The starting design is a 122-residue nanobody modelled against a DUF4332 domain-containing protein from Bacteroidota. All structures and binding effects here are computed, not measured.

Target sequence: MTGKTTIQEVLLFPQMKPENVQKKDSAERYTEIGVPTEWVEPLQKLGYDMVDKLKGLNPNKLHQDLCGYNKKNKLGLANPTKEMVEQWCLDPWD

Starting nanobody: QVQLQESGGGSVQAGGSLTLSCAASGYTSSLQAIGWFRQAPGKENEGVAAIMILIGRLTYADSVKGRFTISRDNAKDTVYLRMNSLKPEDTAIYYCASKNFDRSTGEFKRYWGQGTQVTVSS

Backbone model:
């Protein structure tokens, strides 16, 4: 056994980073603030992978972006209402 | 335009209970949250409890969980804070506060009541 390929494969597997658990909130964190289940993944793909990242955003702009994302990507989802998006951006403590 | 009026403060011995009330008016179409903050002498204002109006979600500071209950009477535009098992460290001025969204400016705005004193003695 020359070991060349086998050694490299063993080193590569042990040297692969543990799958970085992508730091993102569970879907329950989103549904707790009124995000419909079907909108959780789109929000996370748009960069809002923690619920706290929604806090303090401009709700008018976020609503516009979500409606555009739905259409552009042909998701076929019900668009959220403006009132729903205002609630998602709300920080009751701030 | 938004008006908040607290009542129900007072003095009580440790272990006792009080219920605060907040009558709210002039804001019905833009209200997003309403709740209570408190300020103890020499300390910064801190959030105590809040209701997110659209879904009715309740939020509490860790220091009051299990002892305080926030509720809202939809018919009377009144918010309550029932405070049980009171401790001397709960002594503070308690403020009713709302958070409203102004779609024309795209901004959340917070409004405050005048405050009501709660004093808990040993």
């Amino acid at each position: 056994m020359t070991g060349k390929t086998t050694i490299q494969e063993v080193l590569l597997f042990p040297q692969m980073k543990p799958e970085n658990v992508q730091k993102k909130d569970s879907a329950e964190r989103y549904t707790e603030i009124g995000v419909p289940t079907e909108w959780v993944e789109p929000l996370q793909k748009l960069g809002y992978d923690m619920v706290d990242k929604l806090k303090g955003l401009n709700p008018n702009k976020l609503h516009q972006d979500l409606c555009g994302y739905n259409k552009k990507n042909k998701l076929g989802l019900a668009n959220p209402t403006k009132e729903m998006v205002e609630q998602w951006c709300l920080d009751p403590w701030d | 335009q938004v008006q908040l009026q607290e009542s129900g403060g007072g003095s009580v011995q440790a272990g006792g209970s009080l219920t605060l009330s907040c009558a709210a008016s002039g804001y019905t179409s833009s209200l997003q949250a309403i709740g209570w903050f408190r300020q103890a002498p020499g300390k910064e204002n801190e959030g105590v409890a809040a209701i997110m109006i659209l879904i009715g979600r309740l939020t509490y500071a860790d220091s009051v969980k299990g002892r305080f209950t926030i509720s809202r009477d939809n018919a009377k535009d009144t918010v309550y804070l029932r405070m049980n098992s009171l401790k001397p460290e709960d002594t503070a001025i308690y403020y009713c506060a709302s958070k409203n969204f102004d779609r024309s400016t795209g901004e959340f705005k917070r409004y405050w009541g005048q405050g009501t004193q709660v004093t808990v003695s040993s």

Numbering runs sequentially along each chain, not by an antibody scheme. CDR1 sits against the target's E86 and L90, CDR2 reaches from its E32–G34 to E83–W93, and CDR3 meets its P59, N60 and several residues between E83 and D94. Framework residue F37 rests on the target's W93. Each round alters the working design, the best so far, and only improvements carry forward.

Problem: Round 1 tries Q32N+F108H. In CDR1, Q32 hydrogen-bonds to the target's E86 and touches L90; in CDR3, F108 covers the target's P59, C89 and L90. Is predicted binding stronger or weaker?

Solution: Weaker. The shorter N32 loses the target's E86, while H108 bonds to that residue's backbone but leaves P59 and C89. Reduced reach and poorer nonpolar cover could both contribute.

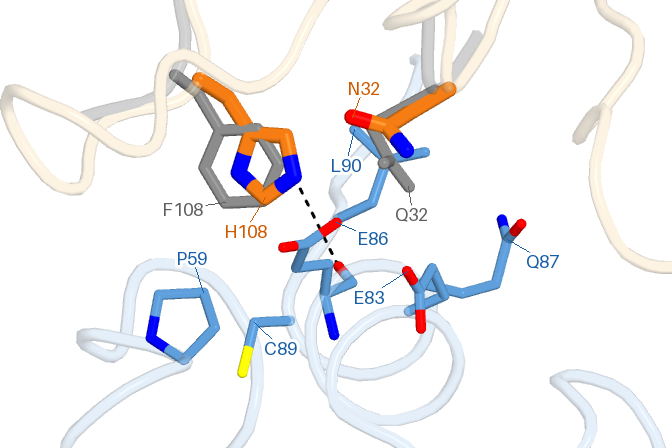
Q32N+F108H near the target's P59, E86, C89 and L90, with old side chains gray, new ones orange and target residues blue. These views use one predicted model apiece and draw its polar contacts as dashes; some don't hold up in repeat predictions, and the text doesn't count them.

Problem: Round 2 tries I55V in CDR2. I55 lies against the target's I33, G34 and Q87, its backbone bonding to Q87. Would the modelled grip loosen?

Solution: No, it is predicted to tighten, and I55V joins the working design. V55 keeps the same contacts, and the binder's M52 now reaches the target's I33. A smaller side chain may let the loop settle more snugly.

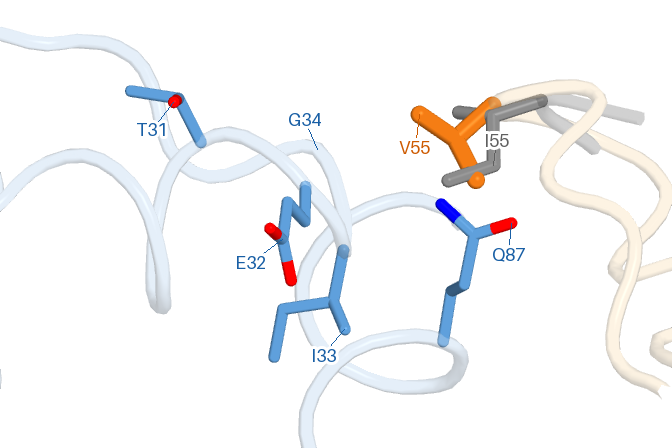
I55V beside the target's I33, G34 and Q87.

Problem: Round 3 tries M52L+F108Y. CDR2's M52 touches the target's I33, Q87 and L90, and F108 covers its P59, C89 and L90. Which way does predicted affinity move?

Solution: Upward, so both swaps stay. L52 meets the target's I33 and P92. Y108 keeps the ring's contacts and adds hydrogen bonds to the backbone of the target's E86 and L90. Either swap could be responsible.

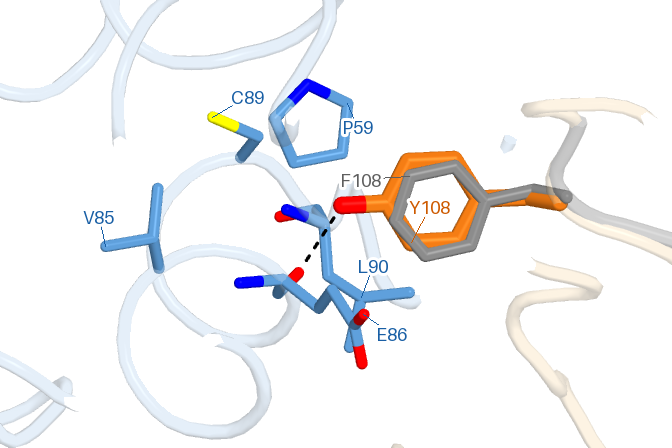
F108Y among the target's P59, E86, C89 and L90.

Problem: Round 4 tries R103N. CDR3's R103 forms salt bridges with the target's E83 and E86. How would the modelled interaction change?

Solution: It likely wouldn't, and R103 stays. N103 only grazes the target's E86, and Y108 loses its bond to the target's L90. The salt bridges seem to add little, perhaps because water competes for these charges.

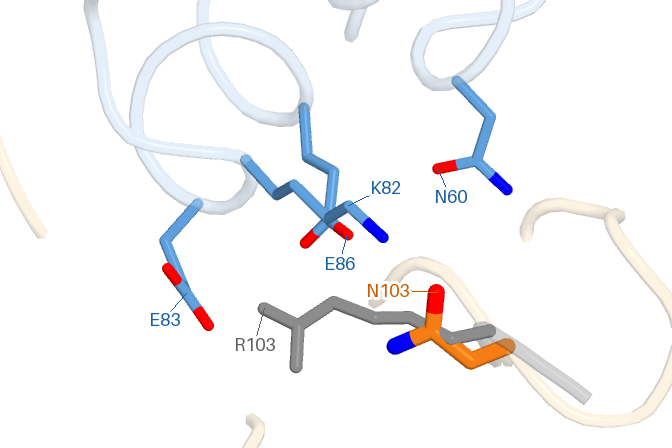
R103N near the target's K82, E83 and E86.

Problem: Round 5 tries L54K+F101P. CDR2's L54 rests on the target's E83 and M84, and CDR3's F101 on its P59 and E86. Stronger or weaker, by prediction?

Solution: Much weaker. The model cannot place the nanobody reliably, so the new contacts are unknown. Proline removes a ring and constrains the backbone, while lysine replaces a hydrophobic side chain with a charged one; either could disrupt the fit.

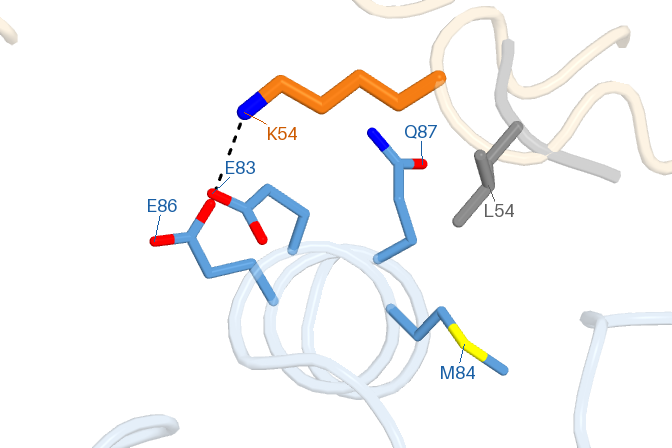
The L54K swap, with the target's E83, M84 and Q87.

Problem: Round 6 tries V55M+T59A in CDR2. V55 touches the target's I33 and G34, and T59 leans on its W93. Would this variant be expected to lose grip?

Solution: Yes, its predicted grip loosens. A59 still meets the target's W93, but M55 keeps only G34. Despite some gains nearby, L52 leaves the target's I33 and R57 loses its salt bridge to the target's E32. Long methionine may displace the loop, though T59A could share the blame.

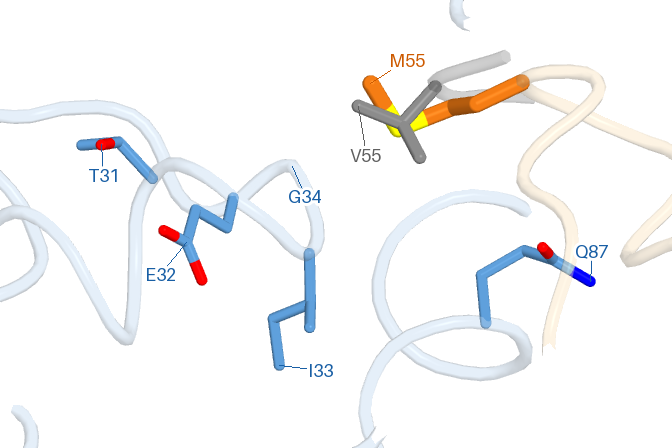
V55M beside the target's E32, I33 and G34.

Problem: Round 7 tries L52F+F101Y. L52 contacts the target's I33 and P92, and F101 its P59 and E86. Where does computed affinity go?

Solution: It stays about level, and neither swap is kept. F52 trades the target's I33 for Q87 and L90, while Y101 keeps phenylalanine's partners. Both rings appear to be accommodated, although opposing effects could cancel.

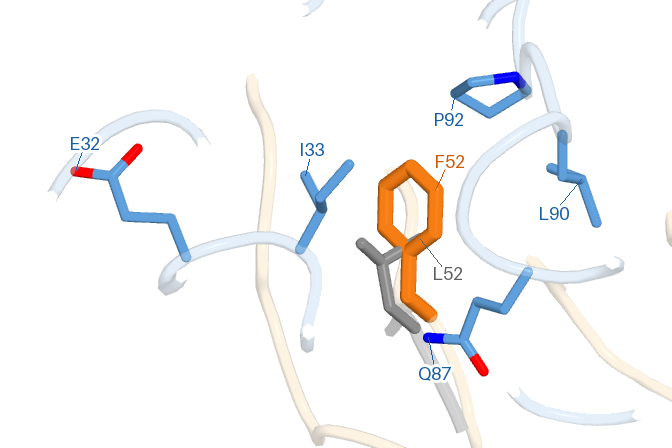
L52F among the target's I33, Q87, L90 and P92.

Problem: Round 8 tries F101H alone, replacing the ring that lies on the target's P59 and E86. What would that do to the predicted interaction?

Solution: It would weaken it greatly. H101 touches both residues and even hydrogen-bonds to E86, although Y108 loses its bond to the target's L90. A smaller, more polar ring probably covers the proline less well, and the new bond does not compensate.

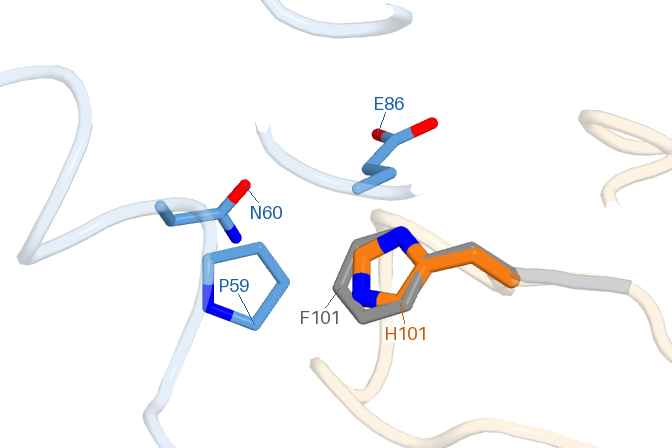
F101H next to the target's P59, N60 and E86.

Problem: Round 9 tries Q32L+V55P. Q32 now hydrogen-bonds to the target's E86 and Q87 and touches L90; V55 meets the target's I33 and G34, its backbone bonding to Q87. Is modelled binding stronger or weaker?

Solution: Neither; it is about equal, so both are set aside. L32 gives up its side-chain bonds but still lies against the target's E86 and L90. P55 touches the target's I33 and Q87 without the backbone bond. Close packing may matter more here than these hydrogen bonds.

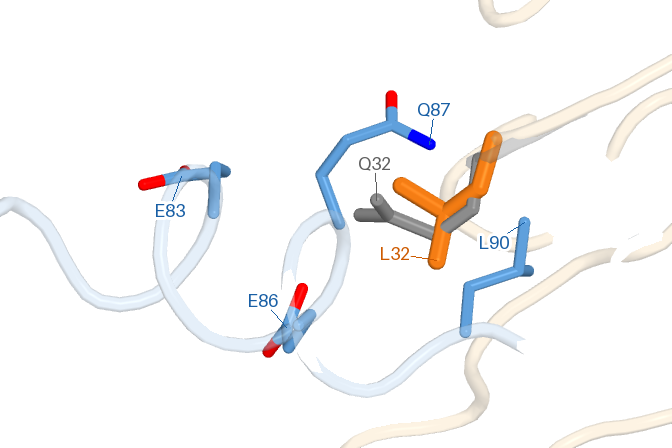
Q32L near the target's E86, Q87 and L90.

Problem: Round 10 tries F101L, again at the side chain covering the target's P59 and E86. Would the computed grip slip?

Solution: Yes, the prediction is far looser. L101 keeps both partners, and contacts elsewhere are both gained and lost, so they explain little. Since tyrosine was tolerated while histidine and leucine were not, this spot seems to need a broad, six-membered aromatic ring.

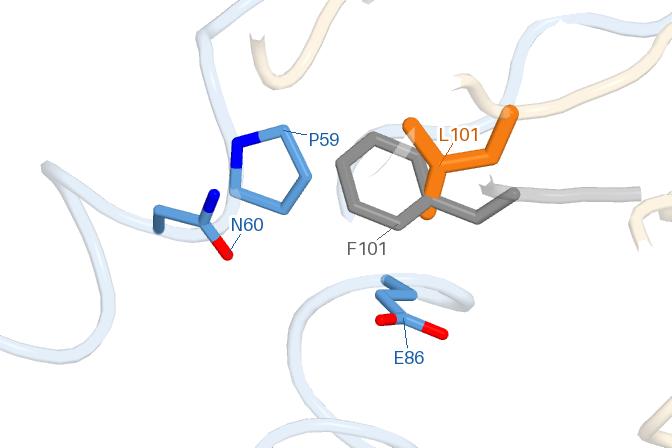
F101L next to the target's P59, N60 and E86.

Problem: Round 11 tries L54W+R110H. L54 rests on the target's E83 and M84, and CDR3's R110 hydrogen-bonds to the backbone of its P92 and D94. Which direction does predicted affinity take?

Solution: Sharply downward. W54 shifts from the target's M84 to Q87, H110 merely brushes its D94, and A50 comes away from its W93. Histidine probably lacks arginine's reach, and tryptophan may crowd CDR2; the two effects cannot be separated.

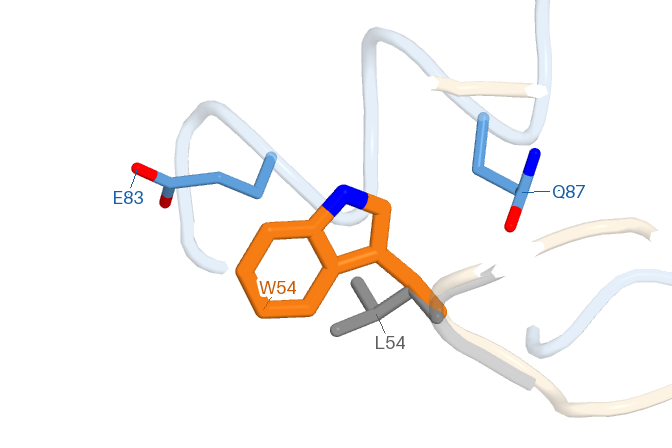
L54W by the target's E83 and Q87, with the old binder laid onto the new pose.

Problem: Round 12 tries R57S+G106D. CDR2's R57 forms a salt bridge with the target's E32, and CDR3's G106 skims its N60. How would the modelled interaction respond?

Solution: It would strengthen, and both swaps enter the working design. S57 hydrogen-bonds to the backbone of the target's E32, D106 bonds to its N58, and L52 gains its Q87. Short polar side chains may anchor these edges well, but neither swap earns the credit alone.

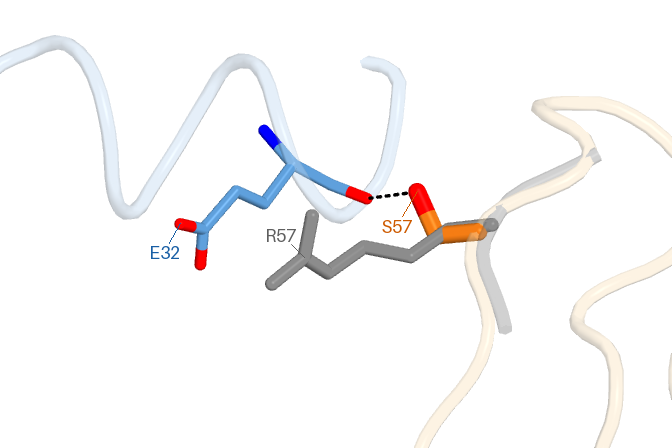
R57S beside the target's E32.

Problem: Round 13 tries Q32L alone. Q32 hydrogen-bonds to the target's E86 and the backbone of E83 and Q87, and touches L90. Pick the word for predicted binding: stronger or weaker?

Solution: Neither, so Q32 remains. L32 sits against the target's E86 and L90 without those bonds, and V55 loses the target's Q87. Leucine's nonpolar contact plausibly offsets the polar losses.

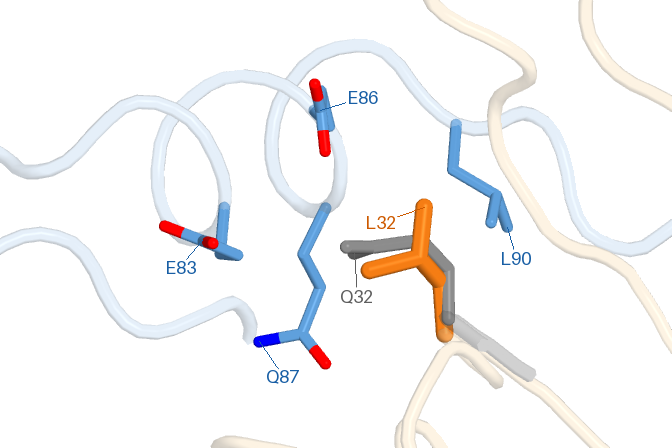
Q32L among the target's E83, E86, Q87 and L90.

Problem: Round 14 tries D106H+Y108V. D106 bonds to the target's N58, and Y108 spans its P59, E86, C89 and L90. Would the modelled hold loosen?

Solution: Yes, drastically, and no dependable bound arrangement is predicted. Valine is probably too small to cover the patch beneath the ring, though histidine at 106 may also interfere.

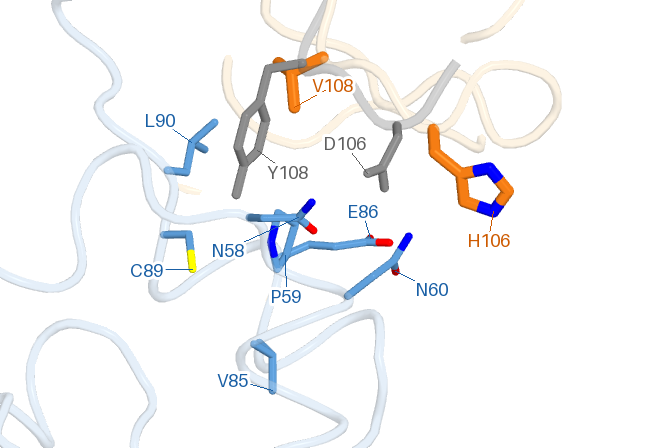
D106H+Y108V, with the target's N58, P59, C89 and L90.

Problem: Round 15 tries Q32H+R103Y. Q32 bonds to the target's E83, E86 and Q87, and R103 pairs with its E83 and E86. Which way does expected affinity shift?

Solution: Far downward. Both new rings hydrogen-bond to the target's E86, while the salt bridges and Y108's bond to the target's L90 disappear. Each position tolerated losing polar contacts earlier, so awkward fit of one or both rings is a likelier cause.

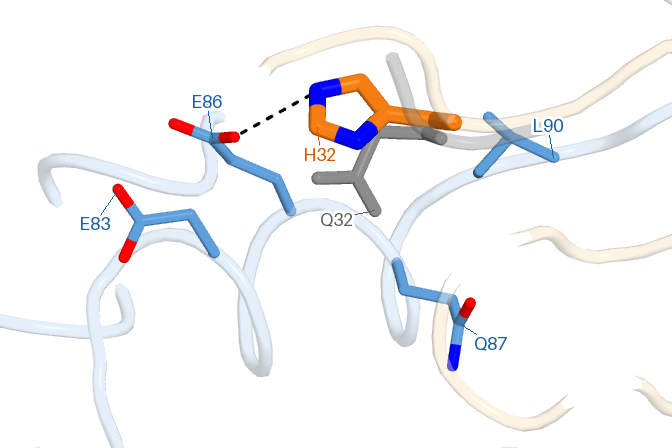
Q32H near the target's E83, E86, Q87 and L90.

Problem: Round 16 tries Y108F. Y108 covers the target's P59, C89 and L90 and bonds to the backbone of E86 and L90. How would the predicted interaction change?

Solution: Hardly at all, and Y108 is retained. F108 keeps the nonpolar contacts without the bonds, so the ring seems to do most of the work. This hints that M52L mattered in round 3, although the design has since changed.

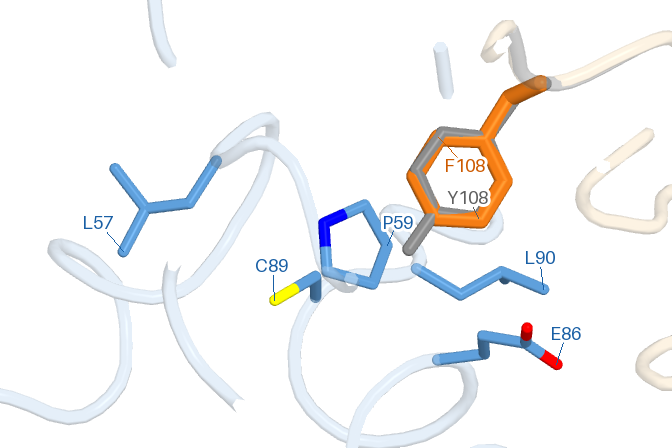
Y108F by the target's P59, C89 and L90, with the old binder laid onto the new pose.

Problem: Round 17 tries L31I in CDR1, where L31 makes no lasting contact with the target. Is computed binding stronger or weaker?

Solution: About equal, and L31 stays. I31 likewise makes no stable contact, which probably explains the indifference, although neighbouring Q32 loses some contact with the target's E86 and Q87.

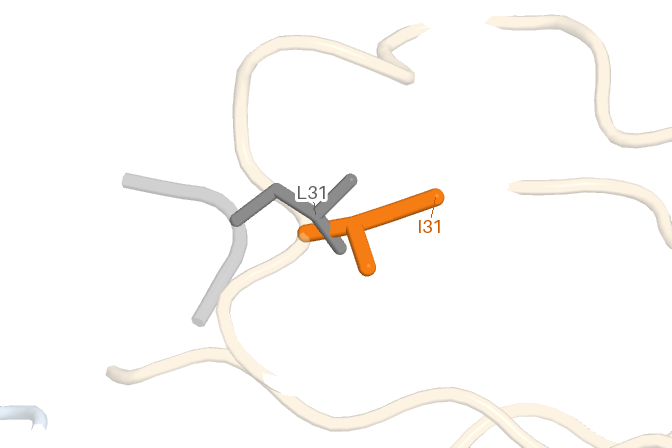
L31I, with no target residue close enough to draw.

The best design overall comes from round 12 and carries M52L+I55V+R57S+G106D+F108Y. It is predicted to bind far better than the start, with a confidently modelled interface.

Final nanobody: QVQLQESGGGSVQAGGSLTLSCAASGYTSSLQAIGWFRQAPGKENEGVAAILILVGSLTYADSVKGRFTISRDNAKDTVYLRMNSLKPEDTAIYYCASKNFDRSTDEYKRYWGQGTQVTVSS

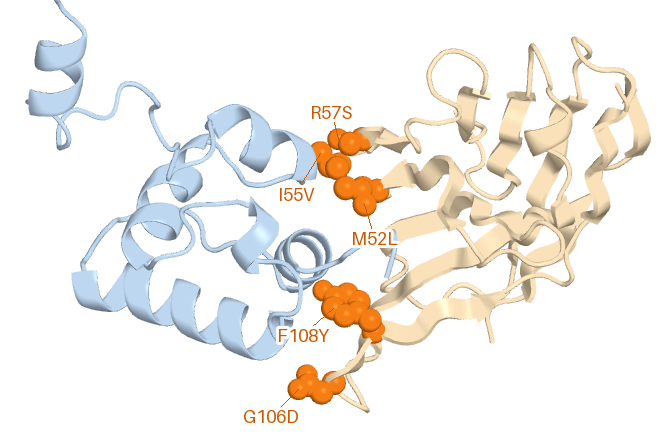
The whole final complex, with the target pale blue, the binder pale orange and side chains that differ from the start as orange spheres.

Against this target, the predictions favor phenylalanine or tyrosine at binder positions 101 and 108, covering the target's P59, E86, C89 and L90. In CDR2 they favor compact hydrophobic side chains along the target's I33, G34, M84 and Q87: valine at 55 and leucine at 52 and 54. Serine at 57 and aspartate at 106 are favored as a pair. The binder's F37, A50 and T59 surround the target's W93, and K99 and R110 reach the backbone of its D91–D94 loop, though none was tested alone. Position 32 accepts glutamine or leucine, and the salt bridges from 103 appear dispensable.

The predictions argue most clearly against histidine or leucine at 101. On the weaker evidence of paired swaps, they also disfavor proline at 101, histidine or valine at 108, methionine at 55, lysine or tryptophan at 54, histidine at 110, and rings at both 32 and 103. Overall, they reward well-fitted nonpolar cover more reliably than extra hydrogen bonds.